# Side-chain swaps in a minibinder against CorC

The target is the magnesium and cobalt efflux protein CorC from Bacteroidota.

Target sequence: MDNTFEWKKLVRPAFFVPENKKIDDLLKEFQTKKTHLSVVVDEYGGTSGIITLEDVIEEIVGEINDEFDVNEPVYEKIDEKTYIFEAKTSLNDFCKILEIDDAIFDEVRGEADSLGGLILELNGKIPARNHSTRIKNFNFVIDTVDKRRIKKIKVIIDA

Starting binder sequence: QMKKEKVKKIVYNMLEIYMEMQDVEDVTELERRIDRLMSQLKKLLGNSSLYKRLRRIFAALAN

Computed backbone of the complex, before any changes:
């Protein structure tokens, strides 16, 4: 009893799991044991690390989201009217982020699926940095471009 | 990224509710909260593979 902890209301006991435990089964054990921490043991009985409930959730969401994360748009909000998007951002994701109807692009998008593709469709060639293309109340300004492609687009929303 | 963080928060909250359900005899209100959270997940994820997996996981936890 010499290393018994009397502060269990501050810390819940960890449980031990093997390294090959499946994520879904681990989640069930977290639920059943009502705990947020597990200790991973290797095949020789030594500890190899810890896994938290948050780690399991991240793994489930991240594992299924590998294609989703690759397609998850990366953008920067500069202010209420100004954004910087990666040019590869799909038109559907752009509209979802700005909470707008994608019908605003129906007349101009042709076969384009991305912001970069849309600008390329409208200009017929890779435009220079700072080139501006207006569609409805959106002004698309080339932020970053190289010899092969448009990389980032600044989007300015009219008032 | 914000969508991913919203999904993780919803999943975490649902897990806390399932843990709480083990302590109560009447789960009616907790089940209503679960239904609302599943609806939010459906809205965020549609019929994606992630949504389908989350449904299977939570169905298993309900048992």
């Amino acid at each position: 009893m010499d290393n018994t902890f009397e502060w269990k209301k501050l810390v819940r006991p960890a449980f031990f799991v093997p390294e090959n435990k499946k994520i879904d089964d681990l989640l069930k054990e977290f639920q059943t044991k009502k705990t947020h921490l597990s200790v991973v043991v290797d095949e020789y009985g030594g500890t190899s690390g810890i896994i938290t409930l948050e780690d399991v959730i991240e793994e489930i969401v991240g594992e299924i989201n590998d294609e989703f994360d690759v397609n998850e748009p990366v953008y920067e909000k500069i202010d209420e009217k100004t954004y910087i998007f990666e040019a590869k951002t799909s038109l559907n994701d752009f509209c979802k982020i700005l909470e707008i109807d994608d019908a605003i692009f129906d007349e101009v998008r042709g076969e384009a699926d991305s912001l970069g593709g849309l600008i390329l469709e409208l200009n017929g060639k890779i435009p220079a940095r700072n080139h501006s293309t207006r569609i409805k109340n959106f002004n698309f300004v080339i932020d970053t471009v190289d010899k092969r492609r448009i990389k980032k687009i600044k989007v300015i929303i009219d008032a | 990224q914000m969508k991913k963080e919203k999904v993780k928060k919803i999943v975490y909250n649902m897990l806390e509710i399932y843990m709480e359900m083990q302590d109560v005899e009447d789960v009616t209100e907790l089940e209503r909260r679960i239904d609302r959270l599943m609806s939010q997940l459906k809205k965020l994820l549609g019929n994606s593979s992630l949504y389908k997996r989350l449904r299977r996981i939570f169905a298993a936890l309900a048992n």

Every complex described here is modelled, and every binding outcome is a prediction rather than a measurement.

## Leucine 61 to methionine

The leucine 61 to methionine variant is predicted to gain affinity. On binder helix 3, leucine rests against target Lys28 and Gln31. Methionine keeps both and reaches target Leu27, though a backbone hydrogen bond to Gln31 goes. Its longer, flexible chain probably fits this nonpolar surface better. This becomes the working design.

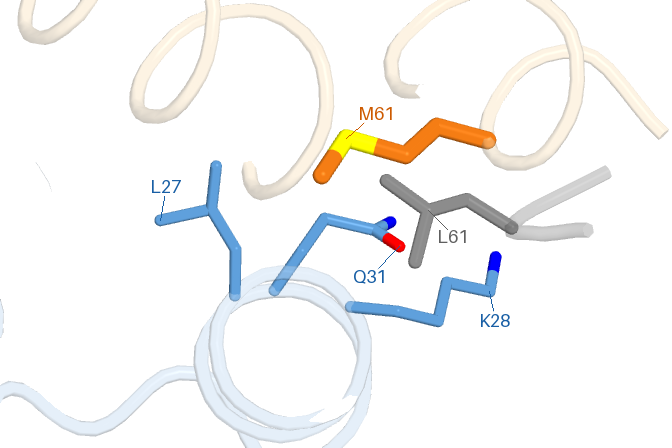
Leucine 61 (gray) to methionine (orange), with target Leu27, Lys28 and Gln31 in blue. Only one of the repeated predictions is pictured each time, with dashes for its possible hydrogen bonds; some don't hold up in repeat predictions, and the text doesn't count them.

## Glutamine 1 to serine, asparagine 63 to glutamine

Next come glutamine 1 to serine and asparagine 63 to glutamine, and modelled binding rises. These are the binder's two ends. Gln1 only grazes target Asp69, and neither new residue holds a contact, so the interface does not explain the gain. Both swaps are carried forward.

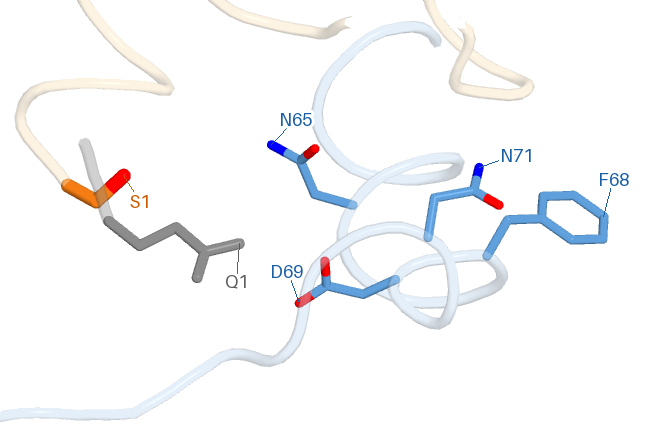
Glutamine 1 to serine, with target Phe68 and Asp69.

## Serine 49 to arginine

If serine 49 to arginine is tested, it is expected to come out level with the working design. Early in binder helix 3, serine just brushes target Ile64, and arginine finds no lasting partner. Serine stays.

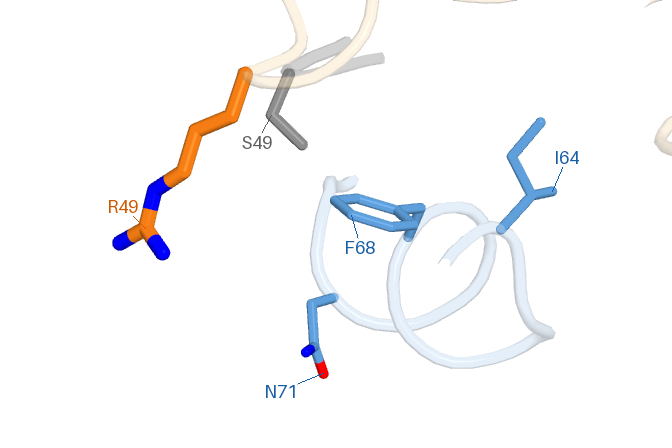
Serine 49 to arginine, with target Ile64, Phe68 and Asn71.

## Valine 11 to tryptophan

Once valine 11 is swapped to tryptophan, the binder is predicted to bind far more loosely. Valine, on helix 1, sits against target Ile57. Tryptophan also reaches target Ile60 and Ile64, but the binder shifts and its Lys4 loses a salt bridge to target Glu58. The ring seems too bulky for this seam, so valine stays.

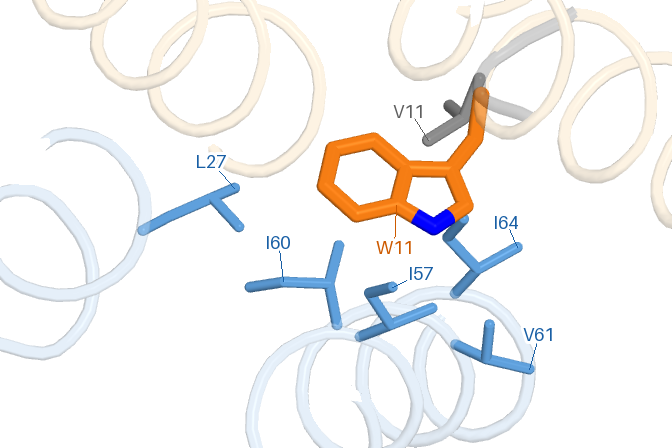
Valine 11 to tryptophan, overlaid in the new pose, with target Ile57, Ile60 and Ile64.

## Tyrosine 12 to phenylalanine, aspartate 23 to lysine

The variant with tyrosine 12 to phenylalanine and aspartate 23 to lysine performs worse than the working design in the prediction. Phenylalanine keeps most of the packing but lacks the hydroxyl that bonds to target His36. Farther along helix 1, lysine replaces a salt bridge to target Lys34 with a like charge. Either loss could matter, and neither swap is kept.

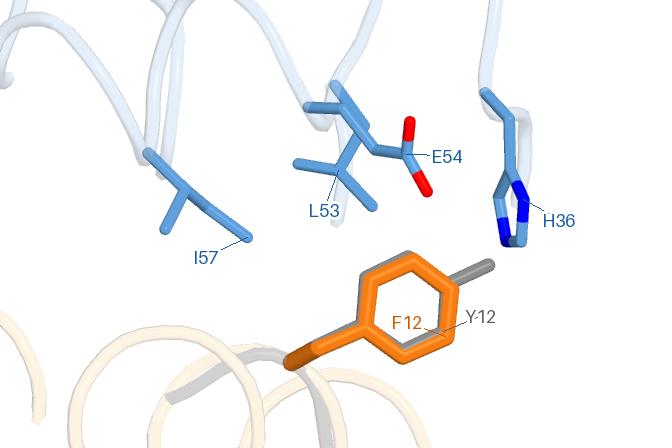
Tyrosine 12 to phenylalanine, overlaid in the new pose, with target His36, Leu53 and Ile57.

## Glutamine 22 to serine

With glutamine 22 to serine, computed binding is about equal to that of the working design. The helix 1 glutamine hydrogen-bonds to the backbone of target Gln31 and leans on Lys34, whereas serine bonds to Lys34. One polar contact apparently substitutes for another. Glutamine is retained.

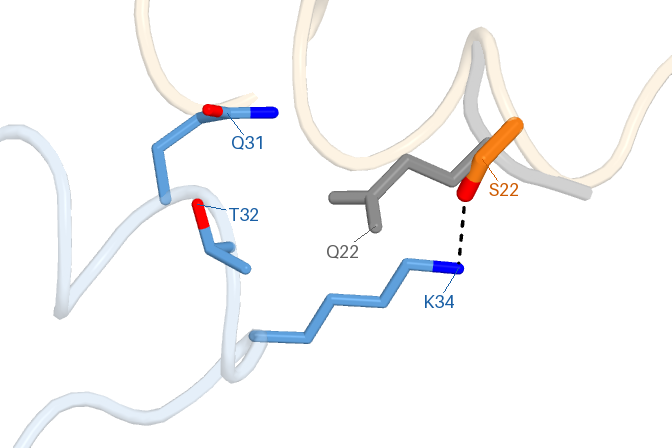
Glutamine 22 to serine, with target Gln31, Thr32 and Lys34.

## Serine 49 to alanine

The serine 49 to alanine variant is predicted to keep the working design's affinity. Alanine gives up the hydroxyl and the faint touch on target Ile64, suggesting that neither contributes much. The swap is set aside.

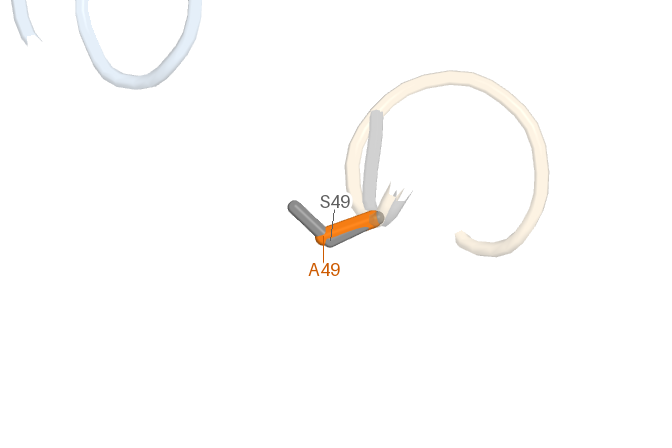
Serine 49 to alanine, overlaid in the new pose, with no target residue near enough to draw.

## Valine 11 to asparagine, isoleucine 57 to histidine

Valine 11 to asparagine is tried with isoleucine 57 to histidine, and modelled binding drops sharply. In the working design, binder Val11 meets target Ile57, while the binder's own Ile57, on helix 3, meets target Asp24 and Leu27. The variant cannot be placed reliably, so its contacts are unknown. Burying two polar groups may be costly. Both swaps are dropped.

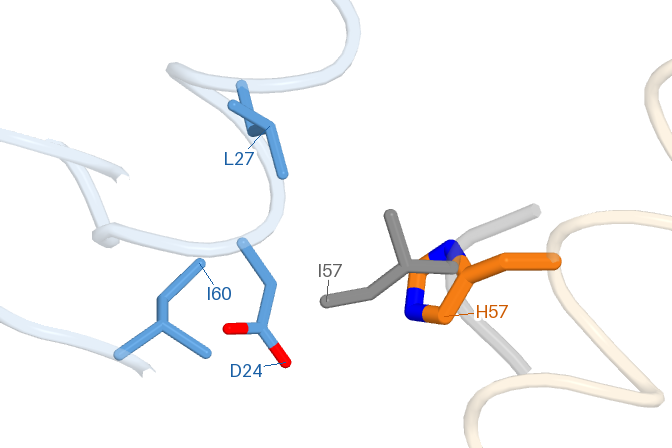
Isoleucine 57 to histidine, laid onto the earlier pose, with target Asp24, Leu27 and Ile60.

## Leucine 50 to serine, isoleucine 57 to leucine

Tested together, leucine 50 to serine and isoleucine 57 to leucine are expected to fall far behind the working design. On helix 3, binder Leu50 covers target Ile60, Val61 and Ile64; serine keeps only Ile64 and picks up Phe68. Binder Leu57 holds target Leu27 but loses Asp24. Uncovering the hydrophobic patch is a plausible cause, though the pairing leaves that open. Neither is kept.

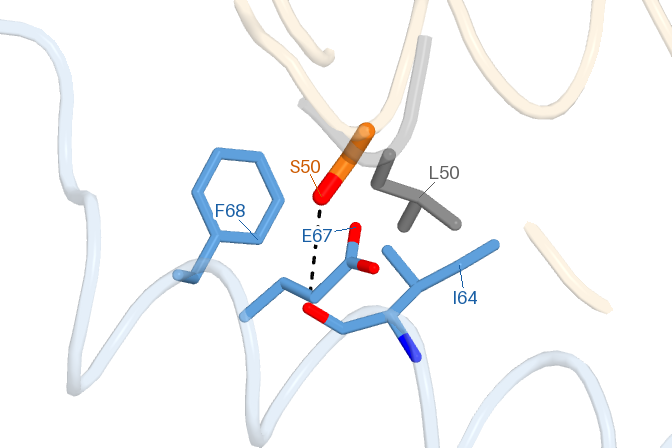
Leucine 50 to serine, overlaid in the new pose, with target Ile64, Glu67 and Phe68.

## Serine 49 to threonine

With serine 49 to threonine in place, the binder is predicted to bind as before. Threonine loses the glancing contact with target Ile64 and makes no stable new one. As with arginine and alanine, the target seems indifferent, and serine remains.

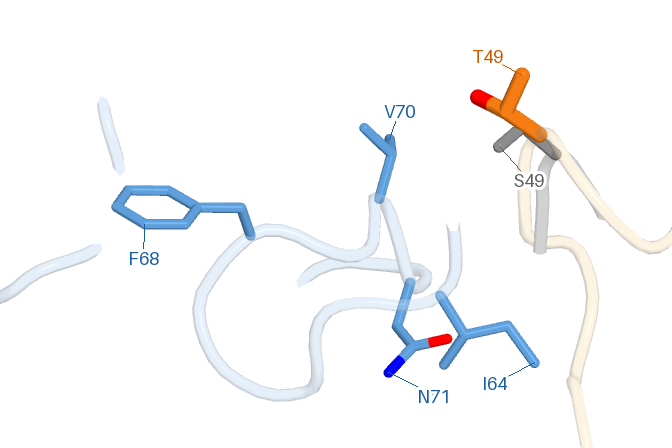
Serine 49 to threonine, with target Ile64 and Phe68.

## Lysine 3 to arginine, arginine 53 to glutamate

Against CorC, lysine 3 to arginine plus arginine 53 to glutamate is predicted to perform worse than the working design. On helix 3, binder Arg53 pairs with target Asp24 and lies along Ile60 and Ile64. Glutamate does neither, and Asp24 may repel it. Binder position 3 goes from no stable contact to skimming target Ile64, Asp66 and Val70. The pair is discarded.

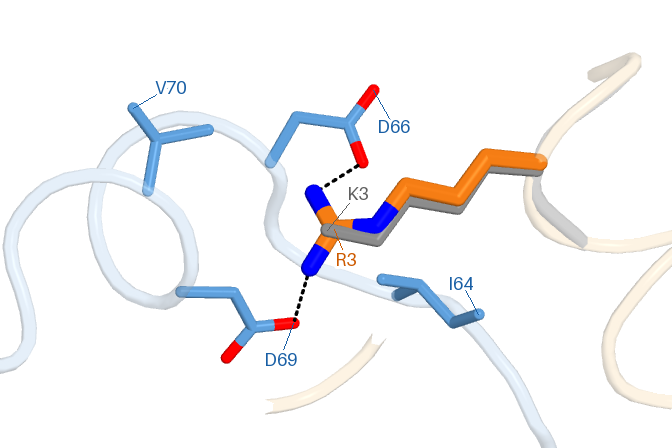
Lysine 3 to arginine, overlaid in the new pose, with target Ile64, Asp66 and Val70.

## Methionine 61 to glutamine

With methionine 61 to glutamine, predicted binding comes out weaker. Glutamine hydrogen-bonds to target Gln31 but leaves Leu27 and Lys28, and binder Ala60 loses its backbone bond to target Lys28. The two side chains are similar in length, which suggests that nonpolar packing is what counts here. Methionine stays.

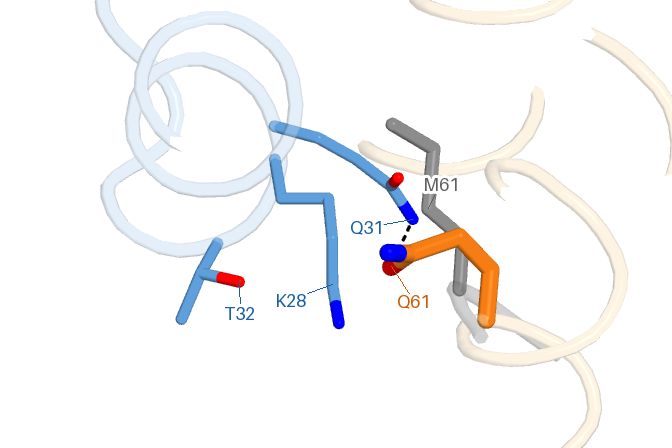
Methionine 61 to glutamine, overlaid in the new pose, with target Lys28, Gln31 and Thr32.

## Aspartate 23 to glutamate, isoleucine 57 to methionine

The variant combining aspartate 23 to glutamate and isoleucine 57 to methionine is expected to lose affinity. Glutamate preserves the salt bridge to target Lys34, and methionine keeps target Asp24 and Leu27 while adding Ile60. These contacts do not account for the loss. The working design is unchanged.

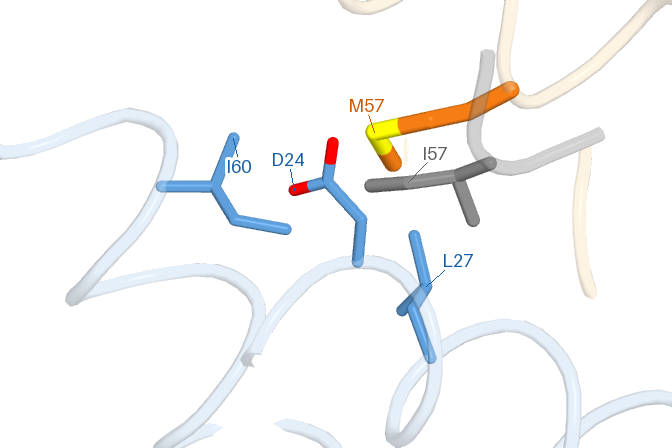
Isoleucine 57 to methionine, with target Asp24, Leu27 and Ile60.

## Methionine 19 to arginine, glutamine 22 to tyrosine

Methionine 19 to arginine is tried with glutamine 22 to tyrosine, and binding falls steeply in the model. On helix 1, binder Met19 nestles among target Gln31, Lys34 and His36, a turn from binder Gln22. No dependable complex emerges for the variant, so crowding by the larger side chains is only a guess. Neither goes forward.

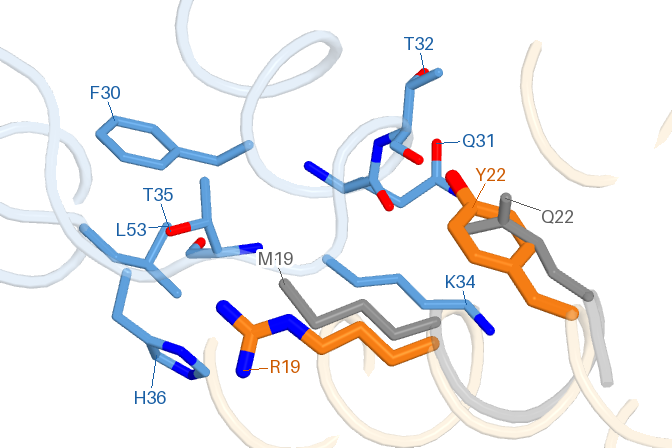
Methionine 19 to arginine and glutamine 22 to tyrosine, laid onto the earlier pose, with target Gln31, Lys34 and His36.

## Leucine 15 to valine, isoleucine 57 to asparagine

If leucine 15 to valine and isoleucine 57 to asparagine are tested together, they are predicted to come out ahead. On helix 1, valine keeps target Leu53 and trades target Leu27 and Ile57 for Gln31. Asparagine retains the packing against target Asp24 and Leu27 and adds a hydrogen bond to Asp24. Meanwhile, binder Tyr12 and Ala60 lose their hydrogen bonds to the target. An amide plausibly suits the acidic neighbour, but neither swap can be credited alone. Both enter the working design.

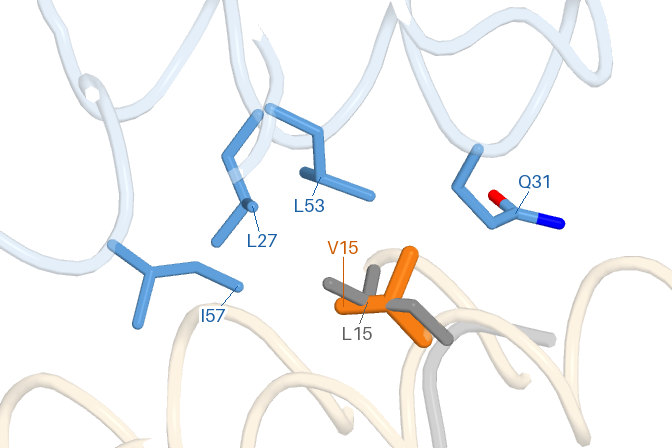
Leucine 15 to valine, with target Leu27, Gln31, Leu53 and Ile57.

## Glutamine 22 to methionine, alanine 60 to glycine

Once it carries glutamine 22 to methionine and alanine 60 to glycine, the binder is expected to hold CorC much more loosely. Methionine touches target Thr32 and Lys34 but forfeits the bond to the Gln31 backbone. Glycine loses a light contact with target Lys28 and may loosen binder helix 3. The binder shifts, and its Met61 leaves target Leu27. Both swaps are dropped.

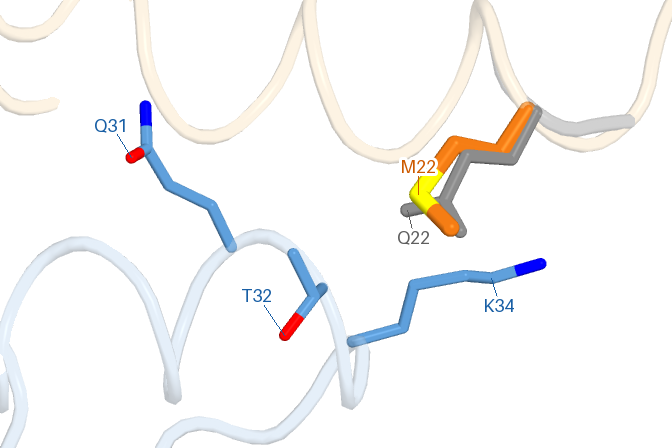
Glutamine 22 to methionine, overlaid in the new pose, with target Gln31, Thr32 and Lys34.

## Leucine 44 to asparagine

The leucine 44 to asparagine variant performs on par with the working design in the model. On binder helix 2, leucine scarcely reaches target Phe68 and asparagine has no persistent contact, so there is probably little to lose. Leucine stays.

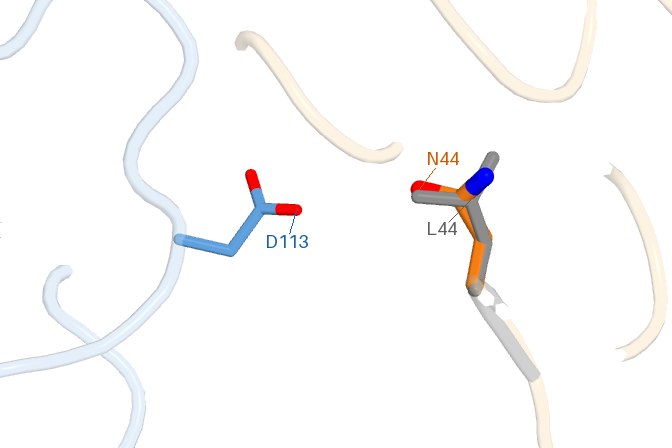
Leucine 44 to asparagine, overlaid in the new pose, with target Asp113.

## Tyrosine 18 to asparagine, arginine 53 to tyrosine

With tyrosine 18 to asparagine and arginine 53 to tyrosine, computed binding is weaker. On helix 1, binder Asn18 still hydrogen-bonds to target Gln31 but lacks the ring's packing. Binder Tyr53 keeps target Ile60 and Ile64, yet replaces salt bridges to Asp24 and Glu63 with a hydrogen bond to Asp24. Binder Asn57 also loses hold of that aspartate. Either swap may contribute, and neither is kept.

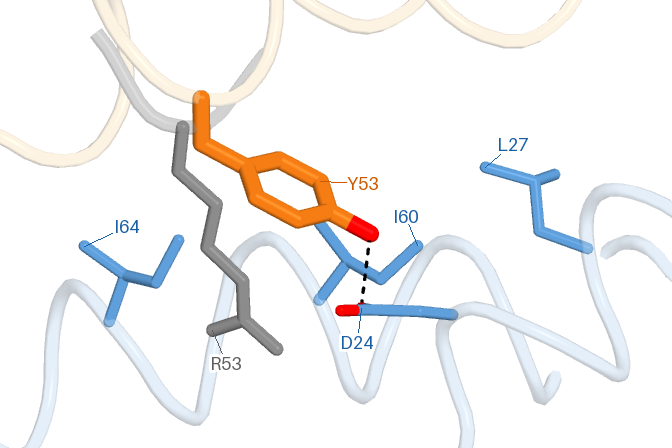
Arginine 53 to tyrosine, overlaid in the new pose, with target Asp24, Ile60 and Ile64.

## Lysine 4 to arginine, methionine 19 to arginine

The variant with lysine 4 to arginine and methionine 19 to arginine is predicted to lose a great deal of affinity. Binder Arg4 keeps the salt bridge to target Glu58 and adds Asp66. Binder Arg19 exchanges packing against target Lys34 and His36 for hydrogen bonds to His36 and the nearby backbone. The binder moves, and its Met61 loses target Leu27. Both variants containing Arg19 fare badly, which casts suspicion on it without isolating it. The working design stands.

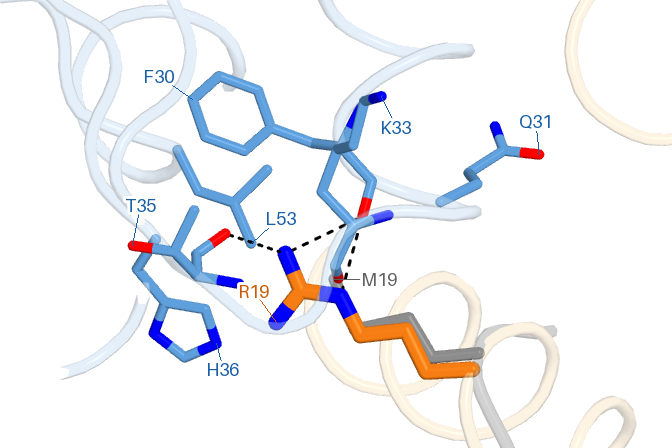
Methionine 19 to arginine, overlaid in the new pose, with target Phe30, Lys33, Thr35 and His36.

## What CorC wants from a binder

The best design carries glutamine 1 to serine, leucine 15 to valine, isoleucine 57 to asparagine, leucine 61 to methionine and asparagine 63 to glutamine. Its predicted binding is far better than the starting design's, and its interface is modelled with confidence.

Final binder sequence: SMKKEKVKKIVYNMVEIYMEMQDVEDVTELERRIDRLMSQLKKLLGNSSLYKRLRRNFAAMAQ

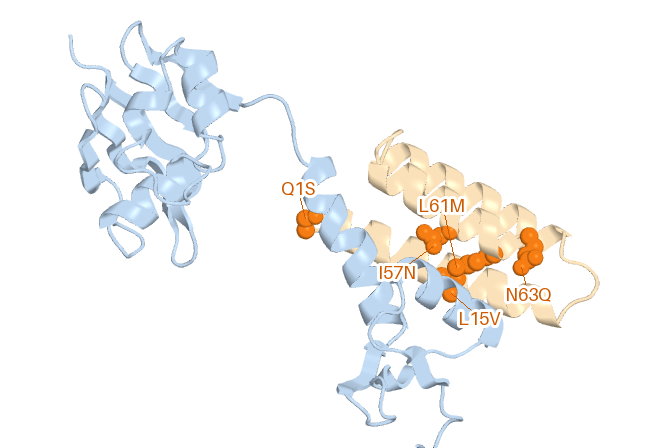
The final complex, with the target pale blue, the binder pale orange and the changed side chains as orange spheres.

The predictions favor a closely fitted hydrophobic face on binder helices 1 and 3: compact Val11 and Val15 against target Ile57 and Leu53, binder Leu50 over target Ile60, Val61 and Ile64, and flexible methionines at binder positions 19 and 61 beside target Gln31. Position 61 has the cleanest evidence, with methionine ahead of both leucine and glutamine.

Around that face they favor matched polar partners, although this rests mostly on paired swaps. Binder Arg53 and Asn57 engage target Asp24, binder Asp23 pairs with target Lys34, and binder Lys4 and Lys8 meet target Glu58. The binder's Tyr12 and Tyr18 cover target His36 and Gln31, and its position 22 accepts glutamine or serine, both able to hydrogen-bond. Binder positions 44 and 49 tolerate the swaps tried.

The predictions argue against tryptophan at binder position 11 and, less directly, against arginine at 19, serine at 50, glycine at 60 or losing the positive charge at 53. Extra contacts alone are a poor guide, since the variants that gain them while shifting the binder are predicted to bind far more weakly.